# Mutating a nanobody against a Methylovulum psychrotolerans toxin

This site posed a mixed chemical problem: its helices and strands placed aromatic and aliphatic side chains beside charged ones, so a binder had to cover nonpolar surface without stranding polar groups. The target was a toxin from Methylovulum psychrotolerans, possibly a single domain of it, and the binder was a 121-residue nanobody. All structures and effects on binding were computed by a prediction model, not measured in a laboratory.

Target sequence: MGRYLFSNQAAADLADLYCYGYAHHGEQQADAYAESLRQTCHLLADYPLMNRERHEFMPPVHIHHHQQHLIVYRVEFDHIVIVRFLHNRMDIQRHLEDQYDS

Starting nanobody: QVQLQESGGGLEQPGGSLRLSCATSGVSASRAFIGWYRQAPGKQRELVATFVGRVMTIYADFVEGRFTISRDNAKNTVYLQMNGLRPEDTAVYYCHALVRDSDGRALRHYWGQGTQVTVSS

Numbering ran sequentially along each chain, without an antibody scheme. Mutations were confined to the nanobody's binding loops, CDR1 to CDR3. Each variant was built on and compared with the reference, the best design up to that point.

## Glutamate at 31

Glutamate in place of Arg31, in CDR1, left predicted binding about the same. The arginine had formed a salt bridge with target Glu27, whereas glutamate made no steady contact. The bridge apparently contributed little, as is common for exposed ion pairs. The starting design remained the reference.

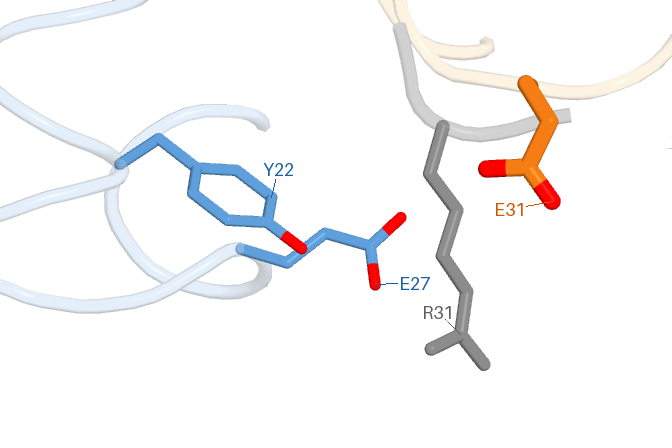
Glutamate in place of Arg31 with target Tyr22 and Glu27, showing the old side chain in gray, the new one in orange and target residues in blue. The close-ups each come from a single predicted structure, whose polar contacts are dashed; the description keeps to bonds found in a majority of the models.

## Tyrosine at 100

Tyrosine in place of Arg100, in CDR3, weakened predicted binding. Arginine had rested against target Ala23, but the variant could not be placed reliably on the target. A rigid ring may have fitted less easily than a flexible chain. Arg100 was retained.

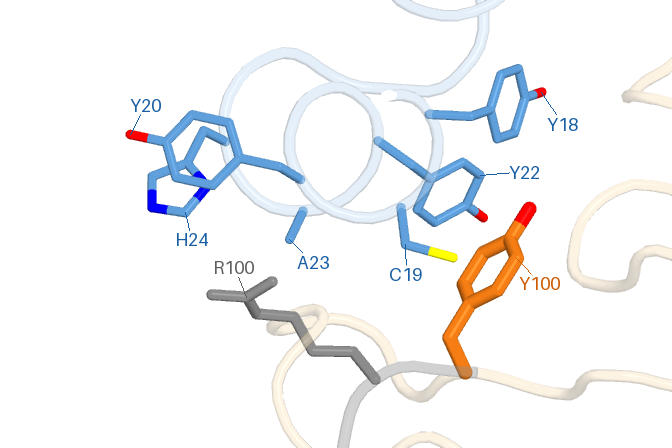
Tyrosine in place of Arg100, with target residues including Tyr22, Ala23 and His24.

## Valine at 58, serine at 100

With valine in place of Ile58 in CDR2 and serine in place of Arg100, predicted binding was stronger. Val58 kept contact with target Phe6 but gave up Ala11, and Ser100 lay against target Tyr22 instead of Ala23. Nanobody Ala32 and Met56 gained contacts with target Tyr18 and Phe6, respectively, while the Arg31 salt bridge disappeared. Smaller side chains may have let the loops settle better, although neither mutation was isolated. Both entered the reference.

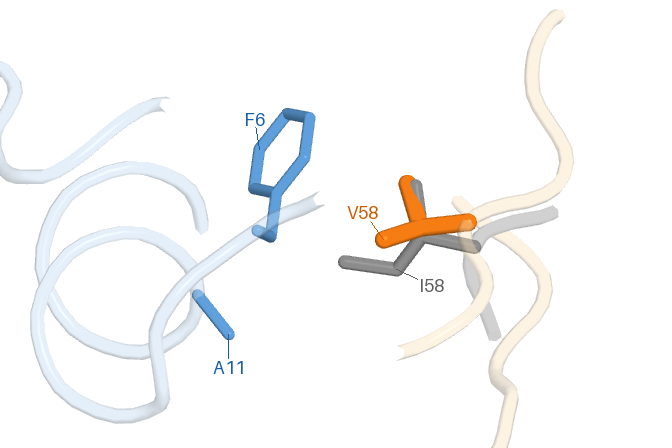
Valine in place of Ile58, with target Phe6 and Ala11.

## Glutamine at 56, tyrosine at 100

Glutamine in place of Met56 in CDR2, together with tyrosine in place of Ser100, made predicted binding much weaker. Methionine had contacted target Tyr4, Phe6, Leu14 and Arg38, and serine had touched Tyr22; the variant had no dependable pose. A polar amide would plausibly suit methionine's largely nonpolar surroundings poorly, but Tyr100 had already been unfavorable alone. Neither mutation was kept.

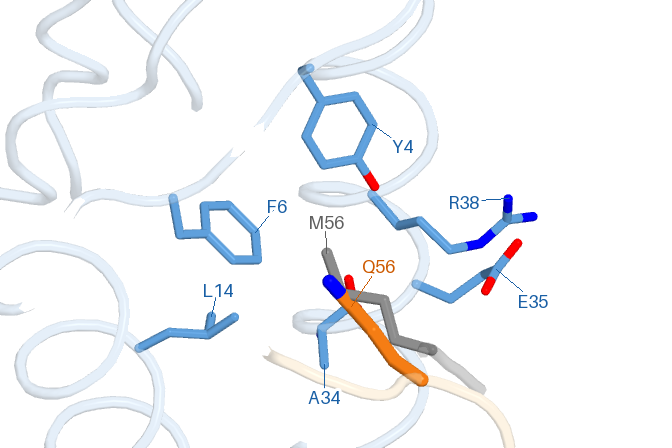
Glutamine in place of Met56, with target residues including Tyr4, Phe6, Leu14 and Arg38.

## Isoleucine at 33 and 55, asparagine at 54, serine at 104

Predicted binding weakened with isoleucine in place of Phe33 (CDR1), asparagine in place of Arg54 and isoleucine in place of Val55 (CDR2), and serine in place of Gly104 (CDR3). The pose shifted. Ile33 kept target Ala15 and Tyr18 but exchanged Leu14 for Cys19, and Asn54 lost arginine's salt bridges to target Glu27 and Asp31. Ile55 preserved valine's contacts, while Ser104 lost a marginal one with target Tyr22. Removing the ring or the charge could have explained the decline, and the reference stood.

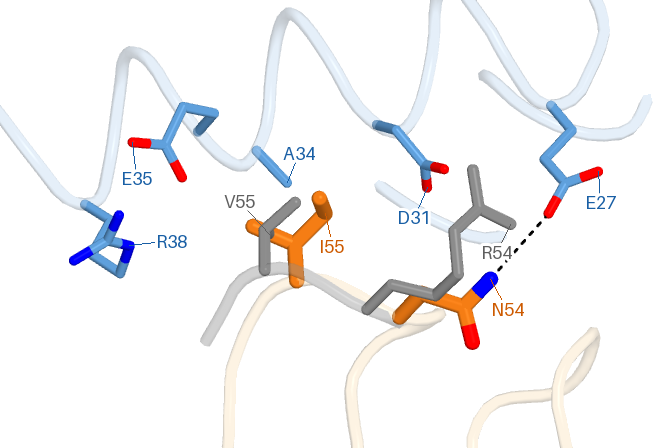
Isoleucine in place of Val55 and asparagine in place of Arg54, with target Glu27, Asp31, Ala34, Glu35 and Arg38.

## Tyrosine at 105

Tyrosine in place of Arg105, in CDR3, had little effect on predicted binding. Arginine had only grazed target Ala23 and tyrosine found no steady partner, so there was probably little to lose. Arg105 stayed.

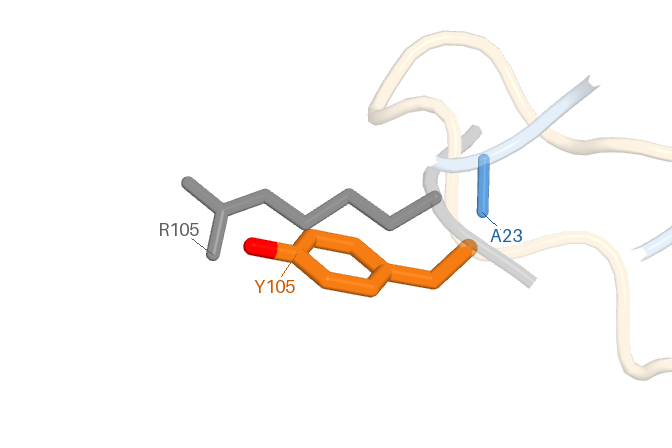
Tyrosine in place of Arg105, with target Ala23.

## Leucine at 58

Leucine in place of Val58 gave much weaker predicted binding. Valine had packed against target Phe6, but with leucine the pose became uncertain. Because isoleucine, of equal size, had been accommodated in the starting design, shape was the likelier cause: valine and isoleucine branch next to the backbone, leucine one carbon farther out. Val58 was retained.

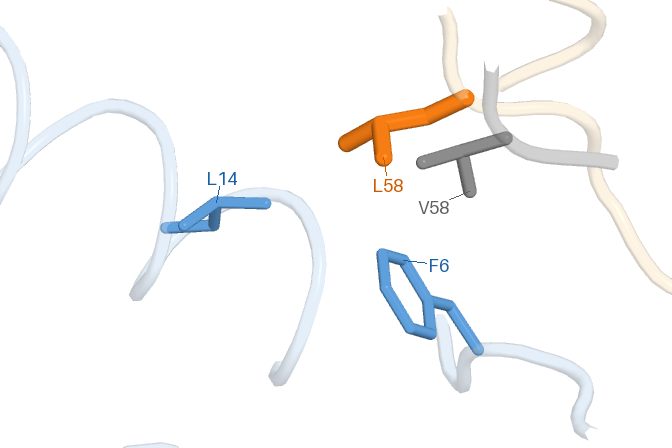
Leucine in place of Val58, with target Phe6 and Leu14.

## Lysine at 53

Lysine in place of Gly53, in CDR2, greatly strengthened predicted binding. Glycine had scarcely reached target Tyr18 and Asp31. Lysine packed against both, hydrogen-bonded to Tyr18 and formed salt bridges with target Glu27 and Asp31. Its long chain and terminal positive charge appeared to fill a vacancy between an aromatic ring and two acids.

Elsewhere, nanobody Val55 gained contact with target Arg38, and the Gly104 backbone hydrogen-bonded to target Tyr22, while Ala32, Met56 and Ser100 each lost a contact. This variant became the reference.

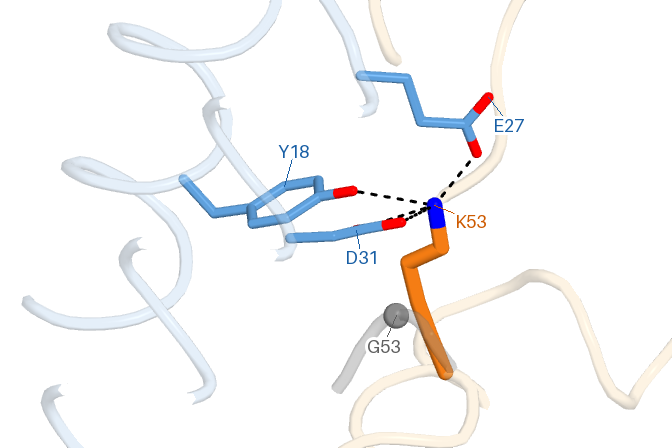
Lysine in place of Gly53, with target Tyr18, Glu27 and Asp31.

## Valine at 33

With valine in place of Phe33, predicted binding was far weaker. Phenylalanine had spanned target Ala15 and Tyr18, whereas valine reached only Tyr18. Nanobody Met56 also lost target Leu14, and the Gly104 hydrogen bond disappeared; new contacts from Glu46 and Ser100 did not compensate. Valine was probably too small to cover this helical surface, and Phe33 stayed.

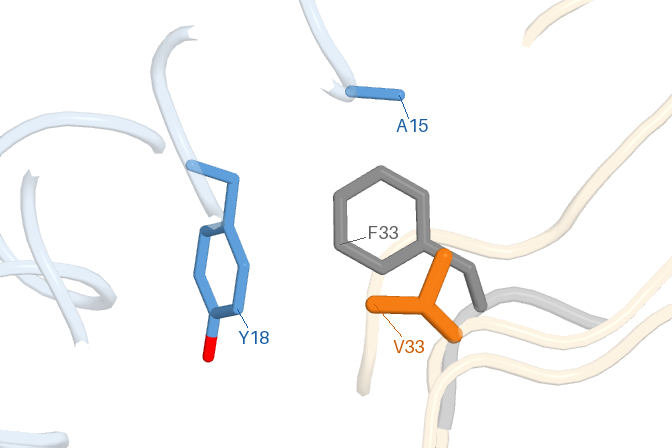
Valine in place of Phe33, with target Ala15 and Tyr18.

## Serine at 104

Serine in place of Gly104, this time alone, produced stronger predicted binding. Local contacts did not explain this: glycine's backbone hydrogen bond to target Tyr22 was lost, and serine made no steady contact. Nanobody Ser100 regained Tyr22, however, and Met56 exchanged target Leu14 for Tyr4 and Phe6. Replacing flexible glycine may have altered how the loop sat. Ser104 was carried forward.

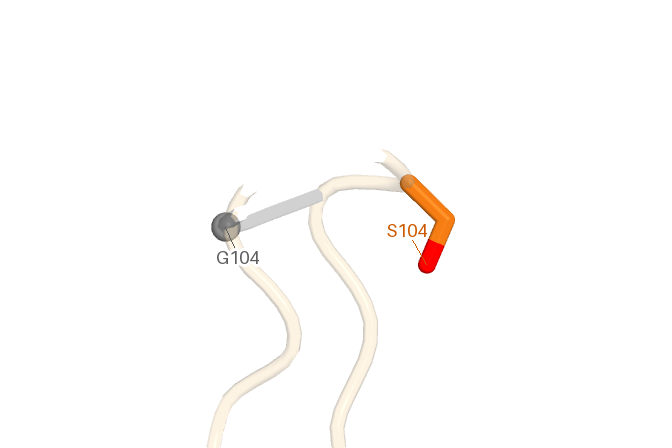
Serine in place of Gly104, with the old binder laid onto the new pose and no target residue near enough to draw.

## Tyrosine at 33, isoleucine at 55 and 57, valine at 101

Tyrosine in place of Phe33, isoleucine in place of both Val55 and Thr57 (CDR2), and valine in place of Asp101 (CDR3) together strengthened predicted binding. Tyr33 preserved the ring's packing on target Ala15 and Tyr18 and added a hydrogen bond to the Ala15 backbone. Ile55 extended valine's packing on target Ala34, Glu35 and Arg38 to Asp31, but lost a backbone hydrogen bond to Arg38. Positions 57 and 101 had marginal contact at most, before or after.

The tyrosine hydroxyl was a plausible contributor, though it was not tested alone. All four mutations joined the reference.

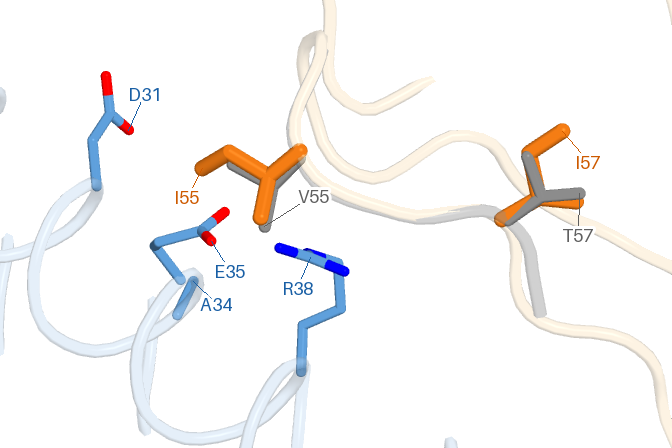
Isoleucine in place of Val55 and Thr57, with target Asp31, Ala34, Glu35 and Arg38.

## Leucine at 52, aspartate at 53, isoleucine at 58, phenylalanine at 107

Leucine in place of Val52, aspartate in place of Lys53 and isoleucine in place of Val58, all in CDR2, with phenylalanine in place of Leu107 in CDR3, made predicted binding much weaker. The nanobody adopted a different pose. Asp53 lost lysine's hydrogen bond and salt bridges and lay near the like-charged target Asp16. Leu52 moved to target Cys19 and Tyr20, and Ile58 left Phe6 for Tyr20 and His24. Phe107 covered target Leu14, Ala15 and Tyr18, where leucine had covered Tyr18, Cys19 and Tyr22. Charge reversal beside two acids was a likely but unisolated cause. The variant was discarded.

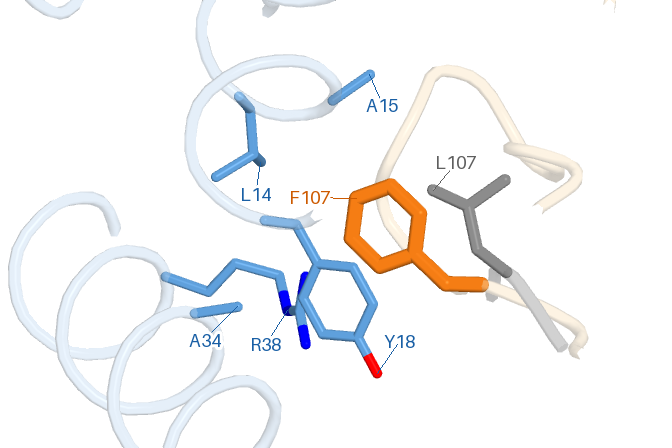
Phenylalanine in place of Leu107, with target Leu14, Ala15, Tyr18, Ala34 and Arg38 and the old binder laid onto the new pose.

## Serine at 59, methionine at 100

Predicted binding barely changed with serine in place of Tyr59 in CDR2 and methionine in place of Ser100. Position 59 kept its hydrogen bond to target Phe6, a backbone-to-backbone interaction that presumably did not need the ring. Methionine touched target Tyr22 as serine had, while nanobody Lys53 lost its packing on target Tyr18. Neither mutation was adopted.

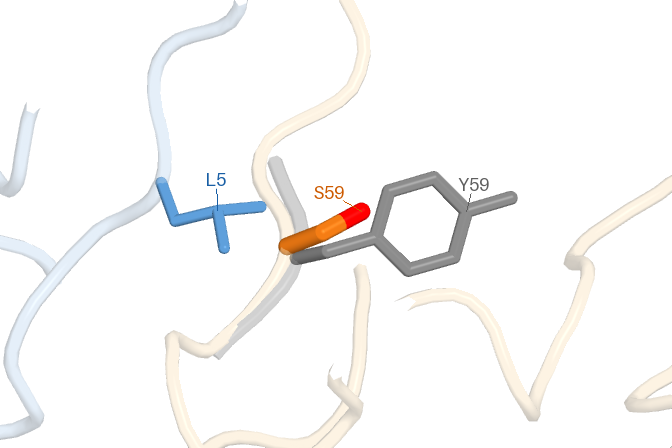
Serine in place of Tyr59, with target Leu5.

## Alanine at 55

Alanine in place of Ile55 weakened predicted binding sharply. Isoleucine had lain across target Asp31, Ala34, Glu35 and Arg38, and without it no reliable pose emerged. Even charged residues offer nonpolar carbon along their side chains, and a lone methyl group probably covered too little of it. Ile55 was retained.

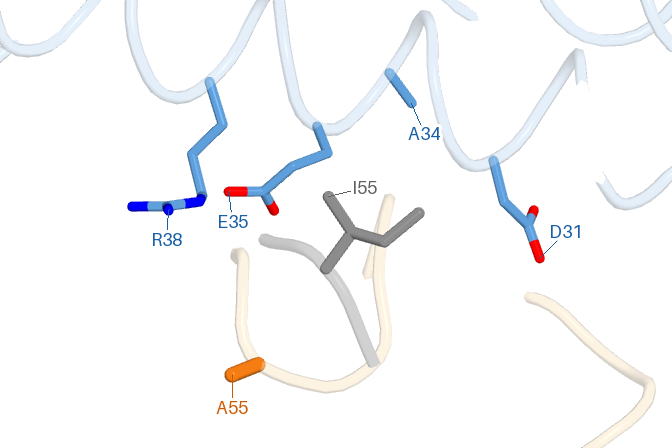
Alanine in place of Ile55, laid onto the earlier design's pose, with target Asp31, Ala34, Glu35 and Arg38.

## Valine at 57

Valine in place of Ile57 left predicted binding essentially unchanged. Both merely brushed target Tyr4, suggesting that the extra carbon did little. The reference kept Ile57.

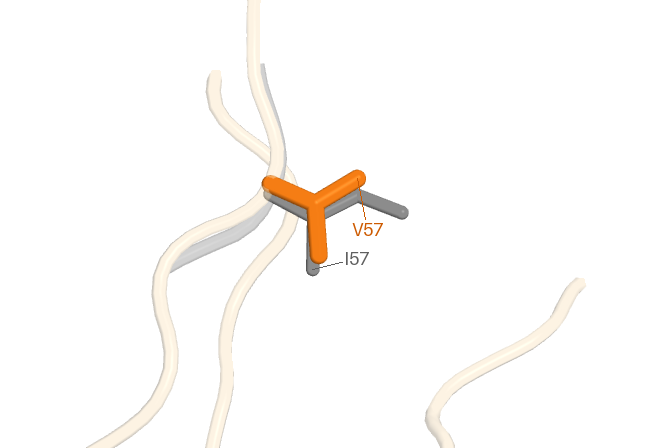
Valine in place of Ile57, with no target residue near enough to draw.

## Isoleucine at 33, threonine at 53, valine at 55, phenylalanine at 56

Much weaker predicted binding followed from isoleucine in place of Tyr33, threonine in place of Lys53, valine in place of Ile55 and phenylalanine in place of Met56. Ile33 lost both interactions with target Ala15, Thr53 lost the salt bridges and the hydrogen bond to target Tyr18, and Val55 retained only target Arg38. Phe56 added target Leu14, Ala34 and Leu37 to methionine's contacts. That wider packing apparently could not offset the losses, although individual effects remained unresolved. None was kept.

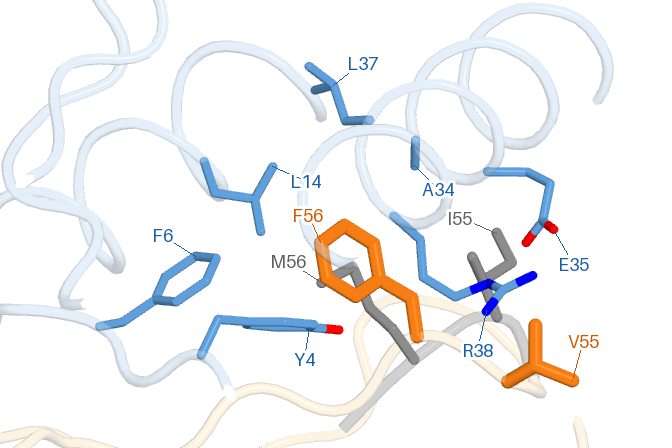
Phenylalanine in place of Met56 and valine in place of Ile55, with target residues including Phe6, Leu14, Leu37 and Arg38.

## Threonine at 100

Threonine in place of Ser100 made no appreciable difference to predicted binding. Both packed against target Tyr22, so the added methyl group seemed tolerated but unnecessary. Ser100 stayed.

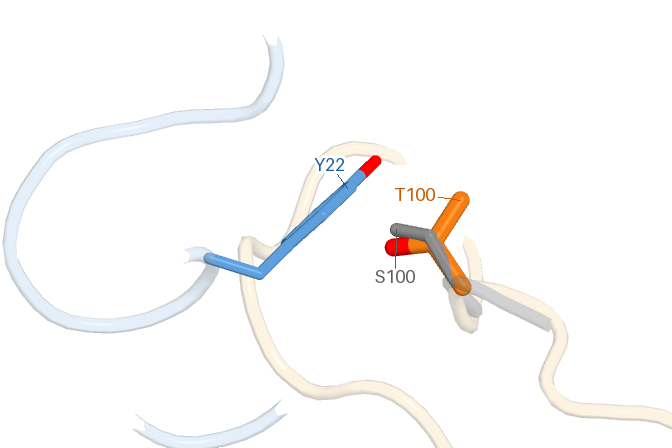
Threonine in place of Ser100, with target Tyr22.

## Valine at 55

With valine in place of Ile55 as the only mutation, predicted binding was about the same. Valine kept target Asp31, Ala34 and Glu35 and exchanged packing on Arg38 for a backbone hydrogen bond to it. Either branched side chain appeared sufficient, so Ile55 probably had not driven the earlier four-mutation gain. The reference was unchanged.

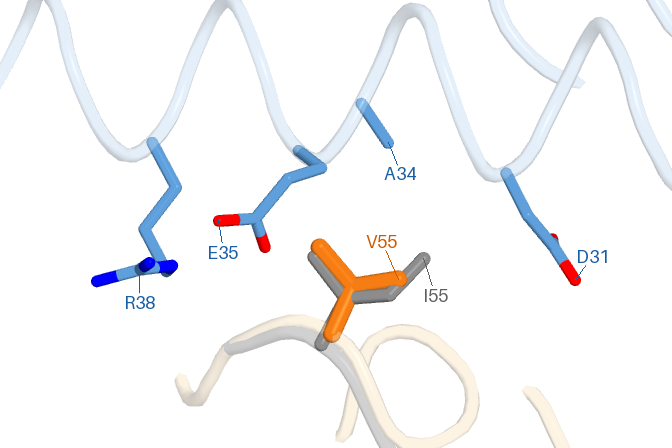
Valine in place of Ile55, with target Asp31, Ala34, Glu35 and Arg38.

## The final design

The best design carried Tyr33, Lys53, Ile55, Ile57, Val58, Ser100, Val101 and Ser104. Its predicted binding was far stronger than that of the starting nanobody, and its interface was modelled with confidence.

Final nanobody: QVQLQESGGGLEQPGGSLRLSCATSGVSASRAYIGWYRQAPGKQRELVATFVKRIMIVYADFVEGRFTISRDNAKNTVYLQMNGLRPEDTAVYYCHALVSVSDSRALRHYWGQGTQVTVSS

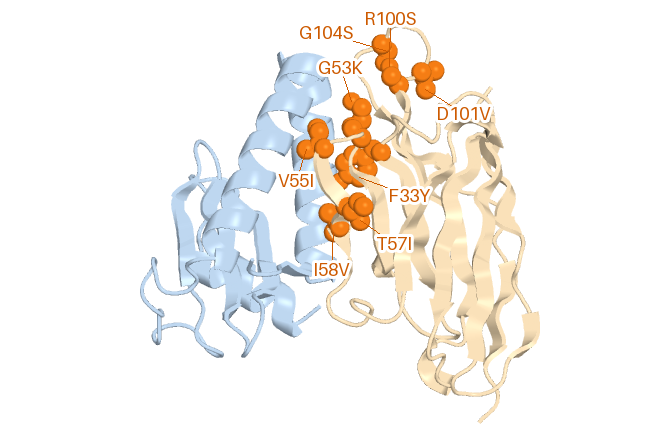
The final complex, with the target in pale blue, the binder in pale orange and side chains differing from the start as orange spheres.

## What the predictions favored

The predictions favored a long, positively charged side chain at nanobody position 53, with lysine engaging target Tyr18, Glu27 and Asp31. They also favored an aromatic ring at 33 over target Ala15 and Tyr18, valine or isoleucine at 55 against the helix bearing target Ala34, and valine at 58 against target Phe6. Methionine suited the mostly nonpolar surroundings of 56, although its replacements were never tested alone. In CDR3, serine was preferred to glycine at 104, and serine, threonine or methionine was acceptable at 100.

Supporting contacts came from nanobody Leu98, Arg105 and Leu107 around target Cys19 and Tyr22, and from backbone hydrogen bonds of Tyr59 and Asp61 to target Phe6. Framework Asp61 and Glu64 formed salt bridges with target Arg74 and Arg3, respectively.

The predictions argued against valine at 33, alanine at 55, leucine at 58 and tyrosine at 100. Less certainly, because the mutations came in groups, they also disfavored isoleucine at 33, glutamine at 56 and any loss of the positive charge at 53.